Engineer: The target is conjugal transfer protein TraO from Pseudoduganella aquatica.

Target sequence: MKQRILVMNGQRLVQSEYDNEWVTTKVGKAGQIPPGIYNISGAVAASKDKTYDGVVLHTDHEHVYQQVGQTCVRHSSHDFPKSPSVGANIAVRYDADRAFASEAAIKQSKGVKR

Starting minibinder sequence: SIIKEILSKMDDPEAVIKILEEFFDEVTKAMPPELLSKILDLVEKHKNDKEIKERLEKFLNRFGKKTGVNIFFNQ

A model of the two together, with the target as the first chain:
């Protein structure tokens, strides 16, 4: 089953291919995901000795999909003690098979001084 | 609305293409993600019809340049 993420007008469409037709299975907010079309079926499994910076495109019970440059990287959802937010720009690094997400690019509205 | 007219004509790719070409600015200003998704589906459905495919891809390229929507993420 093929999947893609379509981001436009502040909306994020999760789409799956059924019987040679693309069906929208979920609609959410884009967050920090730039407008565009993201094919996540070709996501590359994360290497645990690397650090990955990019926006979270999609999560499900098995994977966290992150856009890193022109590549979609998939992480195991089970490696995160706390699930990363979809649409957040994060840095992922591993220590002893645990994934640590830094959400420094997520806007913090409460308590923020300007 | 022009968007609803296009959606109602998706079984006729020539009619869709003519509207996209003639009313580019109006379509681009009002484009919902659902219509963009259906135009992408039309490209795949008509991949063996060179003329239809090329005209739809020309629209998508022009649309992407105008709006900043990146059609070529994850090839």
């Amino acid at each position: 089953m093929k999947q893609r993420i379509l981001v436009m007008n502040g909306q994020r469409l999760v789409q799956s291919e059924y019987d040679n037709e693309w069906v929208t299975t979920k609609v959410g907010k884009a967050g920090q995901i730039p407008p565009g079309i993201y094919n996540i079926s070709g996501a590359v499994a994360a290497s645990k000795d690397k650090t990955y910076d990019g926006v979270v495109l999609h999560t499900d019970h098995e994977h966290v999909y992150q856009q890193v440059g022109q590549t979609c990287v998939r992480h195991s959802s089970h490696d995160f003690p706390k699930s990363p937010s979809v649409g957040a720009n994060i840095a992922v690094r591993y220590d002893a098979d645990r994934a640590f997400a830094s959400e420094a690019a997520i806007k913090q509205s409460k308590g923020v001084k300007r | 609305s022009i968007i609803k007219e296009i959606l109602s004509k998706m079984d006729d790719p020539e009619a869709v293409i003519k509207i996209l070409e003639e009313f580019f600015d109006e379509v681009t200003k009002a484009m919902p993600p659902e219509l963009l998704s259906k135009i992408l589906d039309l490209v795949e459905k008509h991949k063996n019809d060179k003329e239809i495919k090329e005209r739809l891809e020309k629209f998508l390229n022009r649309f992407g340049k105008k709006t900043g929507v990146n059609i070529f993420f994850n090839q």

Analyst: Every structure and binding effect here is computed, and none has been measured.

Engineer: What does N48G do to the binder?

Analyst: It is predicted to improve binding. Neither Asn48 nor Gly48 keeps in contact with the target, so the interface offers no explanation. Glycine may suit this loop by allowing backbone angles that other residues resist. This candidate becomes the parent sequence.

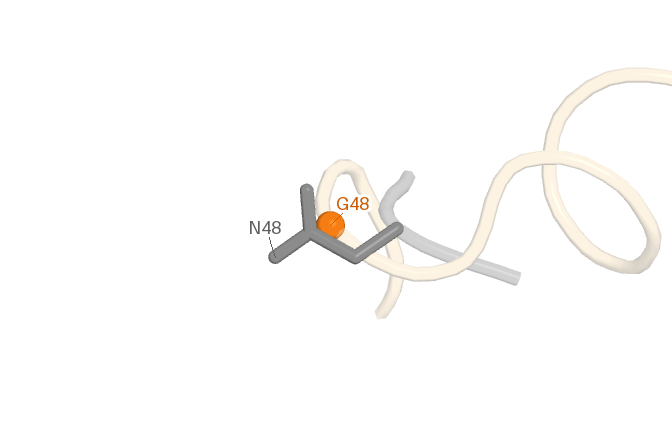
N48G, with no target residue near enough to draw; close-ups show old side chains in gray, new ones in orange and target residues in blue. Throughout, dashed lines are the polar contacts of just the one model drawn; the text counts only contacts that most of the models share.

Engineer: How about V27I with K66R?

Analyst: That candidate is expected to be a weaker binder than the parent sequence. The positions lie in helices 3 and 5, and neither engages the target before or after. The binder's Leu36 gains contact with target Leu6, while its Phe73 loses target Gln70. Any effect seems indirect, and I can't assign it to either mutation. Both are dropped.

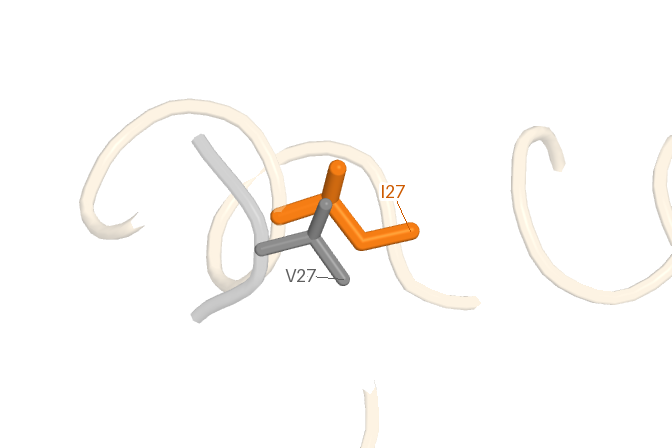
V27I, with no target residue close enough to show.

Engineer: And K45S together with N70F?

Analyst: The pair is predicted to impair binding severely, and no reliable complex emerges. Lys45, in helix 4, has no lasting target contact, whereas the backbone of loop residue Asn70 hydrogen-bonds to the backbones of target Pro35 and Ile37. Phenylalanine might disfavor the loop shape those bonds need, but the mutations aren't separated here. The parent sequence stays.

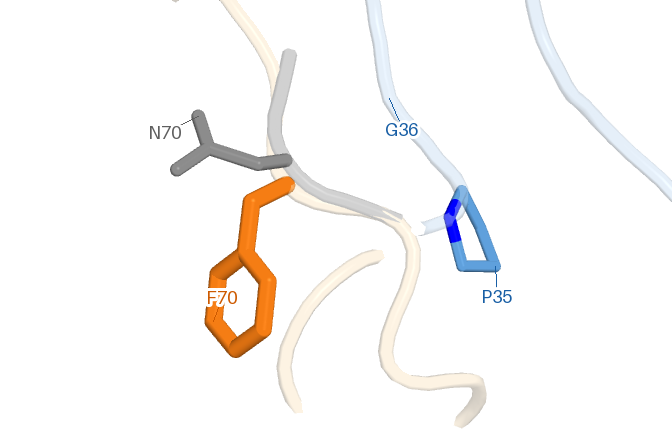
N70F beside target Pro35 and Gly36.

Engineer: What happens with T28V?

Analyst: It scores below the parent sequence and is set aside. Valine replaces threonine's hydroxyl with a methyl group in helix 3, and neither residue holds a contact with the target. The binder's Phe73 again loses target Gln70, but the contacts give no clear cause.

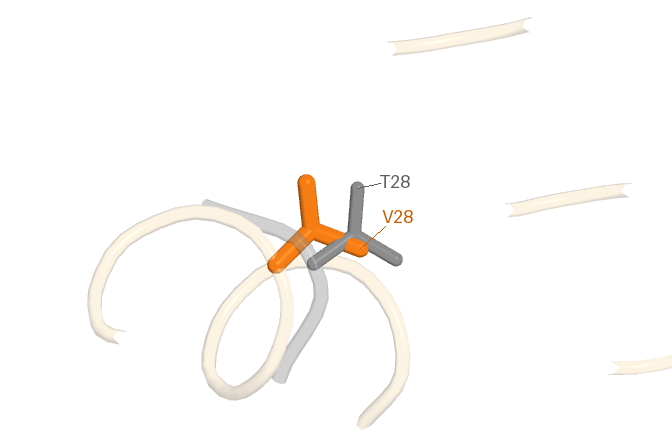
T28V, with no target residue within drawing range.

Engineer: Suppose we combine P33V and N70K?

Analyst: The candidate is predicted to bind far more weakly, so neither is kept. Pro33, at the start of helix 4, rests against target Met8 and Leu13, and Asn70 makes the backbone bonds I described. The new complex is too uncertain to read. Losing proline's rigid ring could matter, though both candidates that replace Asn70 fare badly, each alongside another mutation.

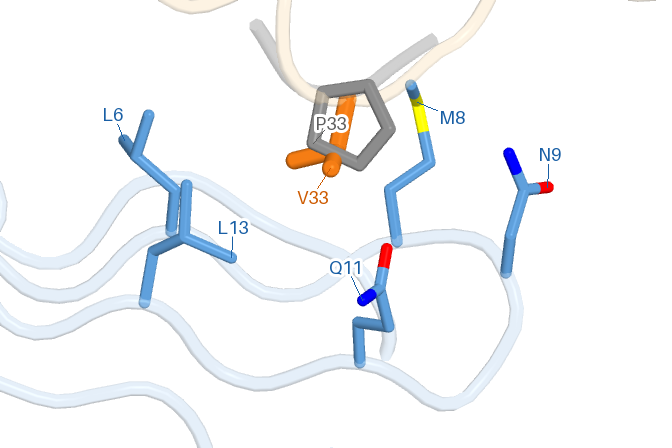
P33V with target Leu6, Met8, Asn9, Gln11 and Leu13.

Engineer: What about D41E?

Analyst: It scores far below the parent sequence, which remains in place. Asp41, in helix 4, forms a salt bridge with target Arg4 and lies against target Trp22. With Glu41, the binder has no dependable placement. The charge is unchanged, so the extra methylene may be hard to accommodate.

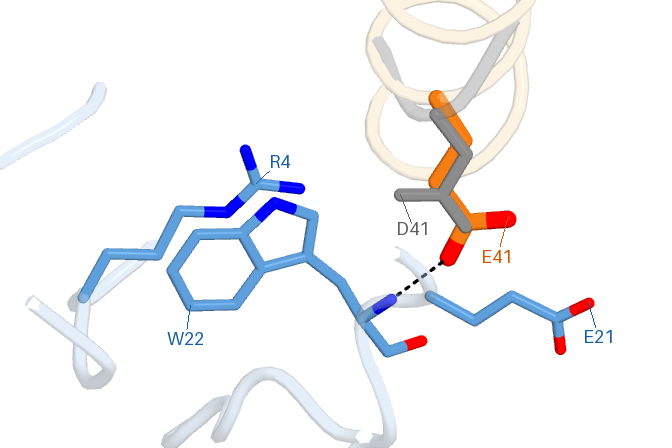
D41E near target Arg4, Glu21 and Trp22.

Engineer: What comes of I71L plus F72Y?

Analyst: Together they are predicted to improve binding, and both enter the parent sequence. In the C-terminal loop, Leu71 touches target Ile37 just as Ile71 does, while position 72 makes no persistent contact with either ring in this comparison. The binder's Glu34 gains a hydrogen bond to target Thr24, and its Asp41 meets target Glu21 but loses the salt bridge to target Arg4. That bridge therefore seems dispensable. Neither mutation can take the credit alone.

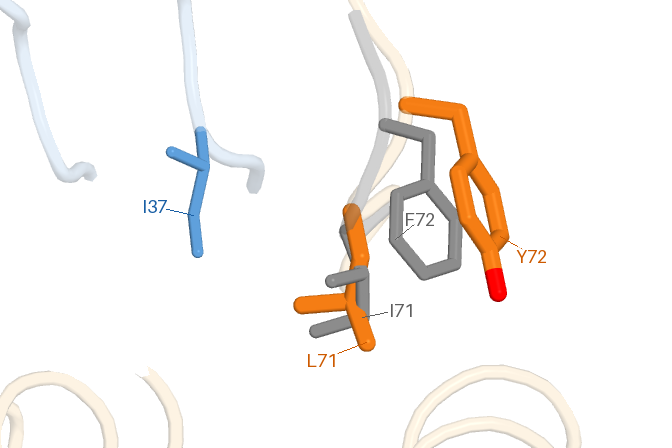
I71L and F72Y with target Ile37.

Engineer: How does F63L fare?

Analyst: This candidate is expected to be a stronger binder. Both side chains reach from helix 5 to target Met8, but the smaller leucine may let the binder settle differently around it. The backbones of binder Thr28 and Lys29 gain hydrogen bonds to target Asn9, and binder Pro33 reaches target Leu6. In exchange, binder Glu34, Leu36 and Ser37 let go of target Thr24, Met8 and Arg4, respectively. Leu63 is carried forward.

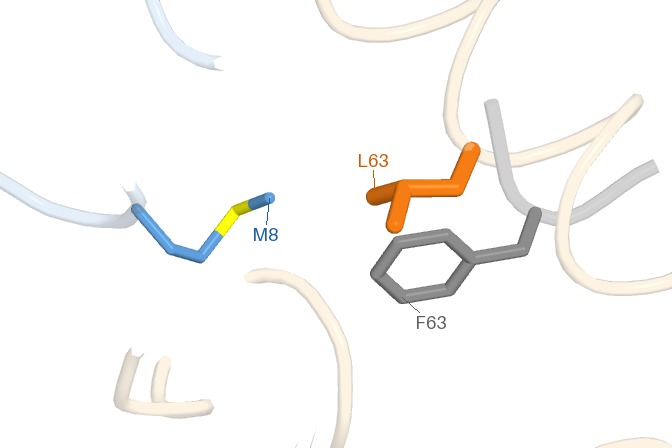
F63L against target Met8.

Engineer: And if we make F73I and N74Q?

Analyst: The result is predicted to bind much more weakly. In the parent sequence, Phe73 lies against target Gly36 and Tyr38, and its backbone pairs with target Ile37 and Asn39. Binder Asn74 hydrogen-bonds to target Asn39, Gln67 and the Cys72 backbone, and touches target Thr71. Neither replacement keeps a stable contact, and binder Leu71 loses its backbone bond to target Ile37. The tail appears to peel away from the target strand, though either mutation could be responsible. Both are discarded.

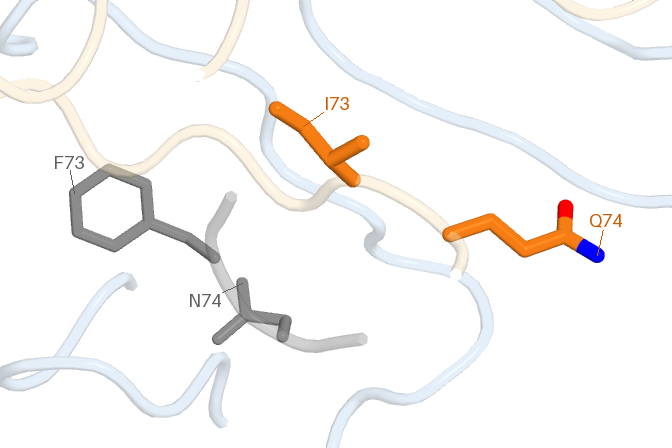
N74Q and F73I, with the old binder laid onto the new pose and no target residue near enough to draw.

Engineer: What does L63A give?

Analyst: A candidate that scores far below the parent sequence. Leu63 contacts target Met8, whereas alanine yields no trustworthy complex. Since phenylalanine and leucine both reach that methionine, I infer that the site needs hydrophobic bulk, with leucine fitting best and alanine too short. Leu63 stays.

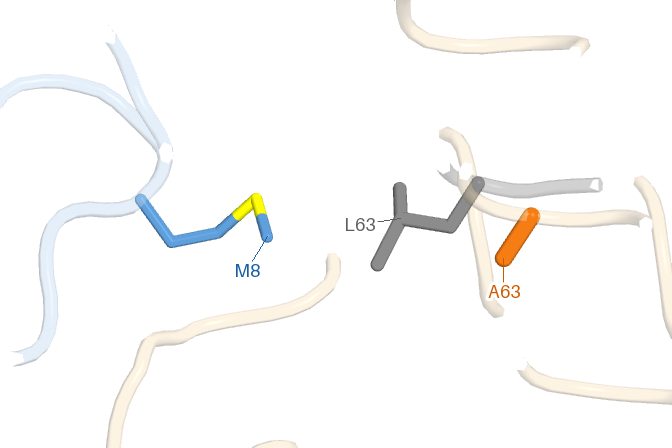
L63A next to target Met8.

Engineer: How about L40I?

Analyst: It is predicted to impair binding greatly, so we keep leucine. From helix 4, Leu40 spans target Leu6 and Ile37, while Ile40 reaches only Ile37. Binder Leu36 picks up target Leu6, but binder Thr67 loses target Pro35 and binder Leu71 loses target Gly36. The two isomers are similarly hydrophobic, which suggests that this patch selects for shape.

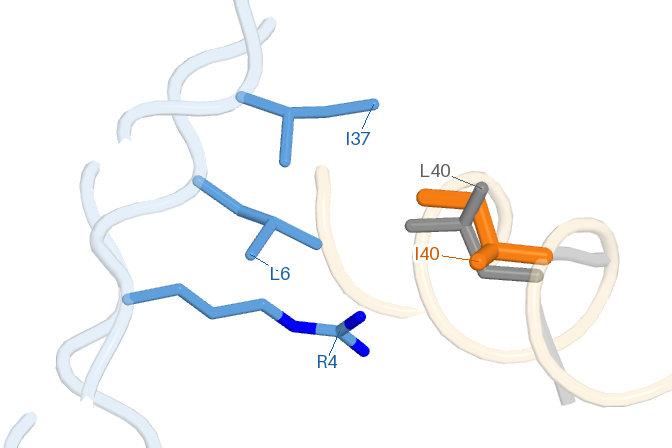
L40I among target Arg4, Leu6 and Ile37.

Engineer: What is the effect of M31R?

Analyst: Arg31 is expected to make a much weaker binder. Met31, in the loop before helix 4, nestles against target Met8 and hydrogen-bonds through its backbone to target Asn9. The arginine candidate can't be placed with confidence. A charged group is probably a poor partner for that nonpolar methionine. The parent sequence is unchanged.

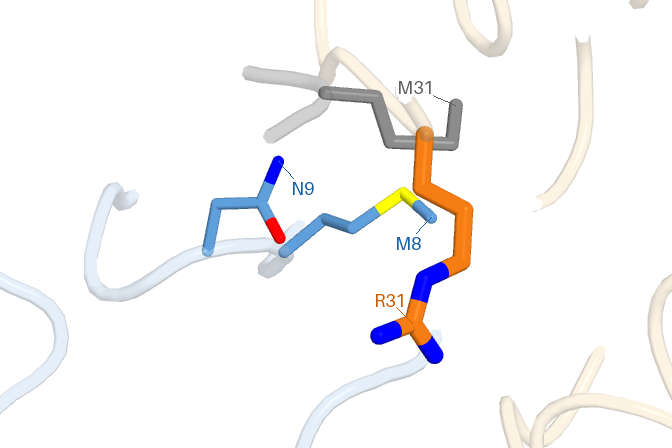
M31R with target Met8 and Asn9.

Engineer: And F73Y?

Analyst: It is predicted to bind more weakly and isn't retained. Tyr73 preserves phenylalanine's contacts with target Gly36 and Tyr38 and its backbone bonds to target Ile37 and Asn39, and also touches target Gln67. Elsewhere, binder Thr28 loses its backbone bond to target Asn9. The added hydroxyl may nudge the binder out of position, but the local contacts don't explain the decline.

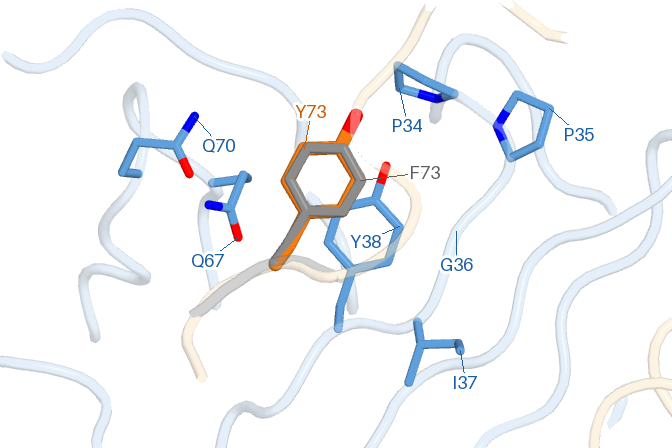
F73Y with target Pro34, Pro35, Gly36, Ile37, Tyr38, Gln67 and Gln70.

Engineer: What if S37T comes with L40M?

Analyst: That combination scores far below the parent sequence and is dropped. In helix 4, Thr37 keeps serine's hydrogen bond to target Gln15 and adds contact with target Trp22. Met40, like Ile40, holds target Ile37 but misses target Leu6. Despite some new contacts elsewhere, binder Thr28 and Lys29 lose target Asn9, and binder Pro33 also loses target Leu6. This fits a preference for leucine at position 40, though Thr37 may contribute.

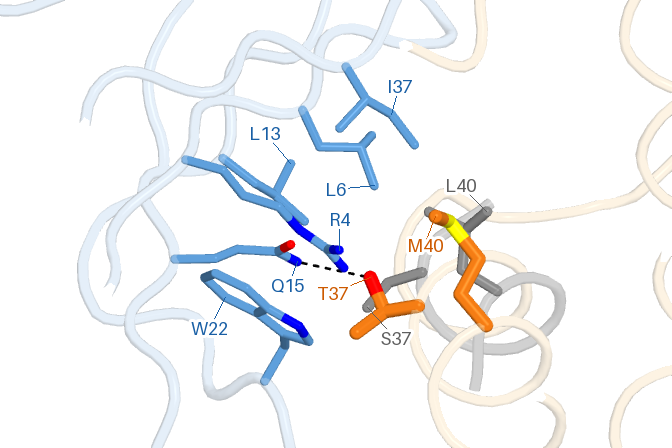
S37T and L40M with target Arg4, Leu6, Leu13, Gln15, Trp22 and Ile37.

Engineer: How does L36H do alongside F73Y?

Analyst: The pair is predicted to impair binding sharply. Leu36, in helix 4, contacts target Ile37, whereas His36 meets target Met8 instead. Tyr73 keeps its backbone bonds and target Tyr38, but not target Gly36. The binder's bonds from Thr28 and Lys29 to target Asn9 also disappear. F73Y alone costs less, so the polar histidine probably adds a penalty on this hydrophobic surface. Neither is adopted.

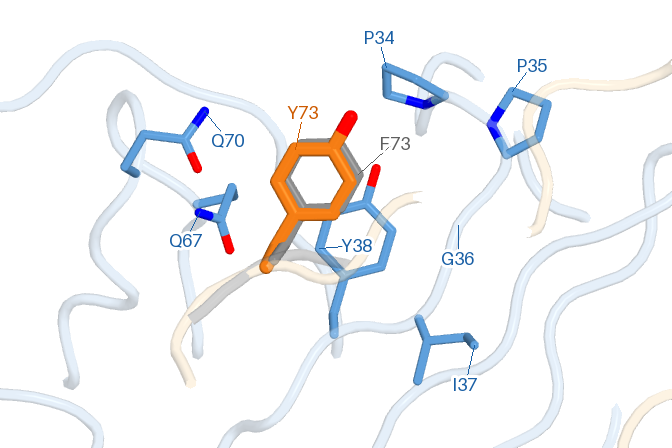
F73Y in this candidate, with target Pro34, Pro35, Gly36, Ile37, Tyr38, Gln67 and Gln70.

Engineer: What about Q75Y?

Analyst: It is expected to be a far weaker binder, so glutamine stays. At the binder's C-terminus, Gln75 only grazes target Asn39, and Tyr75 merely brushes target Gln70. However, binder Thr67 loses target Pro35, binder Leu71 loses its backbone bond to target Ile37, and binder Tyr72 loses the contact it has with that residue in the parent sequence. The bulky ring may reposition the tail.

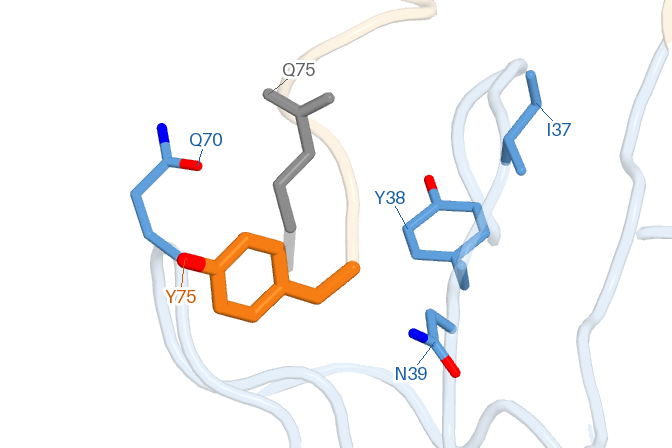
Q75Y, with the old binder laid onto the new pose, near target Ile37, Tyr38, Asn39 and Gln70.

Engineer: And S37L with L71I?

Analyst: This candidate is predicted to bind much more weakly, and its placement is unresolved. Leu37 lacks the hydroxyl that Ser37 offers target Gln15. Leu71 contacts target Gly36 and Ile37, but earlier parent sequences tolerate isoleucine there. That makes S37L the likelier cause, although it isn't isolated. We keep the parent sequence.

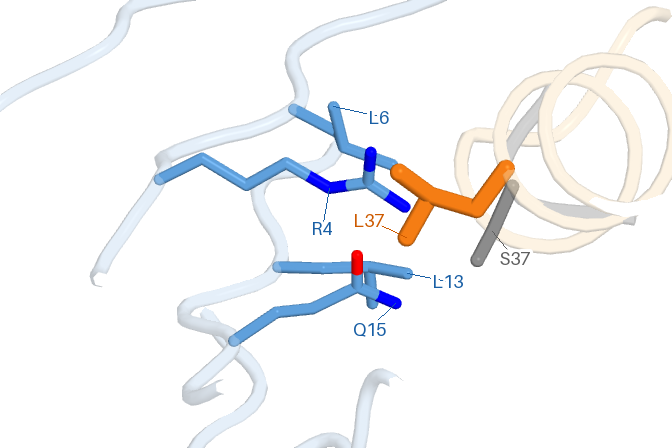
S37L, with the variant laid onto the earlier design's pose, beside target Arg4, Leu6, Leu13 and Gln15.

Engineer: What does F73A do?

Analyst: It scores far below the parent sequence and isn't kept. Ala73 retains the backbone bonds to target Ile37 and Asn39 and still touches target Tyr38, but loses target Gly36. Binder Val69 and Asn70 gain contacts, while binder Thr28 and Lys29 lose target Asn9 and binder Thr67 loses target Pro35. Backbone pairing alone seems insufficient: a flat ring probably helps by covering the surface that glycine leaves exposed.

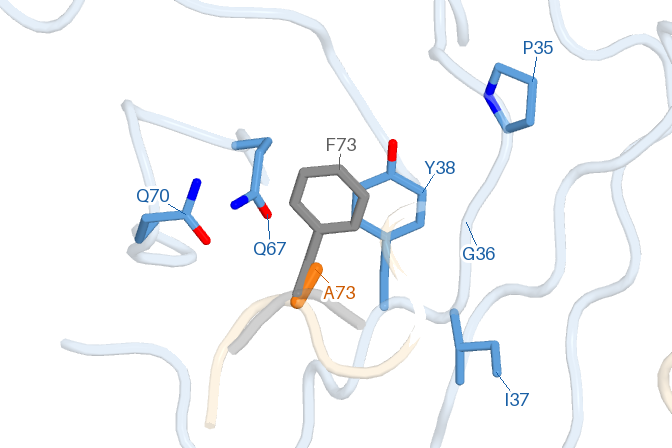
F73A with target Pro35, Gly36, Ile37, Tyr38, Gln67 and Gln70.

Engineer: Which design is best overall?

Analyst: The one carrying N48G, F63L, I71L and F72Y. It is predicted to bind far more tightly than the starting design, with a confidently modelled interface.

Its sequence is: SIIKEILSKMDDPEAVIKILEEFFDEVTKAMPPELLSKILDLVEKHKGDKEIKERLEKFLNRLGKKTGVNLYFNQ

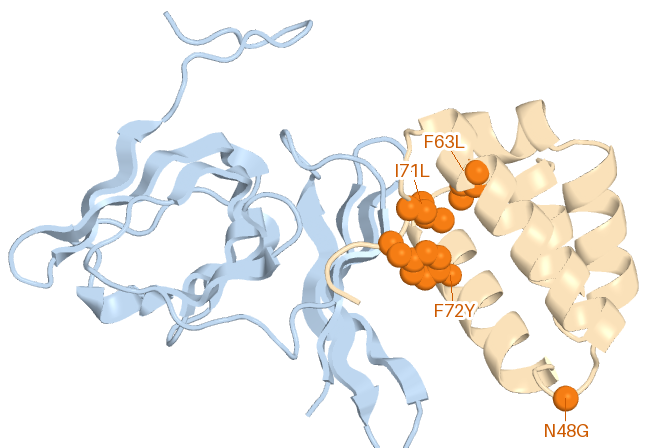
The whole final complex, with the target in pale blue, the binder in pale orange and side chains that differ from the start as orange spheres.

Engineer: So what does this target want from a binder?

Analyst: The predictions favor closely fitted nonpolar side chains over target Leu6, Met8 and Ile37. In the binder, that means Met31 and Leu63 against Met8, Leu40 spanning Leu6 and Ile37, and probably Pro33 and Leu36 alongside. At the edges, the best design has binder backbone bonds from Thr28, Lys29 and Met31 to target Asn9, and a small hydroxyl side chain, Ser37, facing target Gln15.

They also favor a tail paired with the target strand at Ile37 and Asn39. Binder Leu71 and Phe73 supply backbone bonds and cover target Gly36, with phenylalanine preferred to tyrosine or alanine at position 73. Binder Asn74 adds hydrogen bonds around target Asn39, Gln67 and Cys72, although its role is never isolated.

The predictions argue against charged or polar groups on the hydrophobic patch, alanine at binder positions 63 and 73, and a bulky ring at the C-terminus. Even conservative mutations such as D41E and L40I carry large predicted costs, so length and branching deserve as much care as charge and hydrophobicity.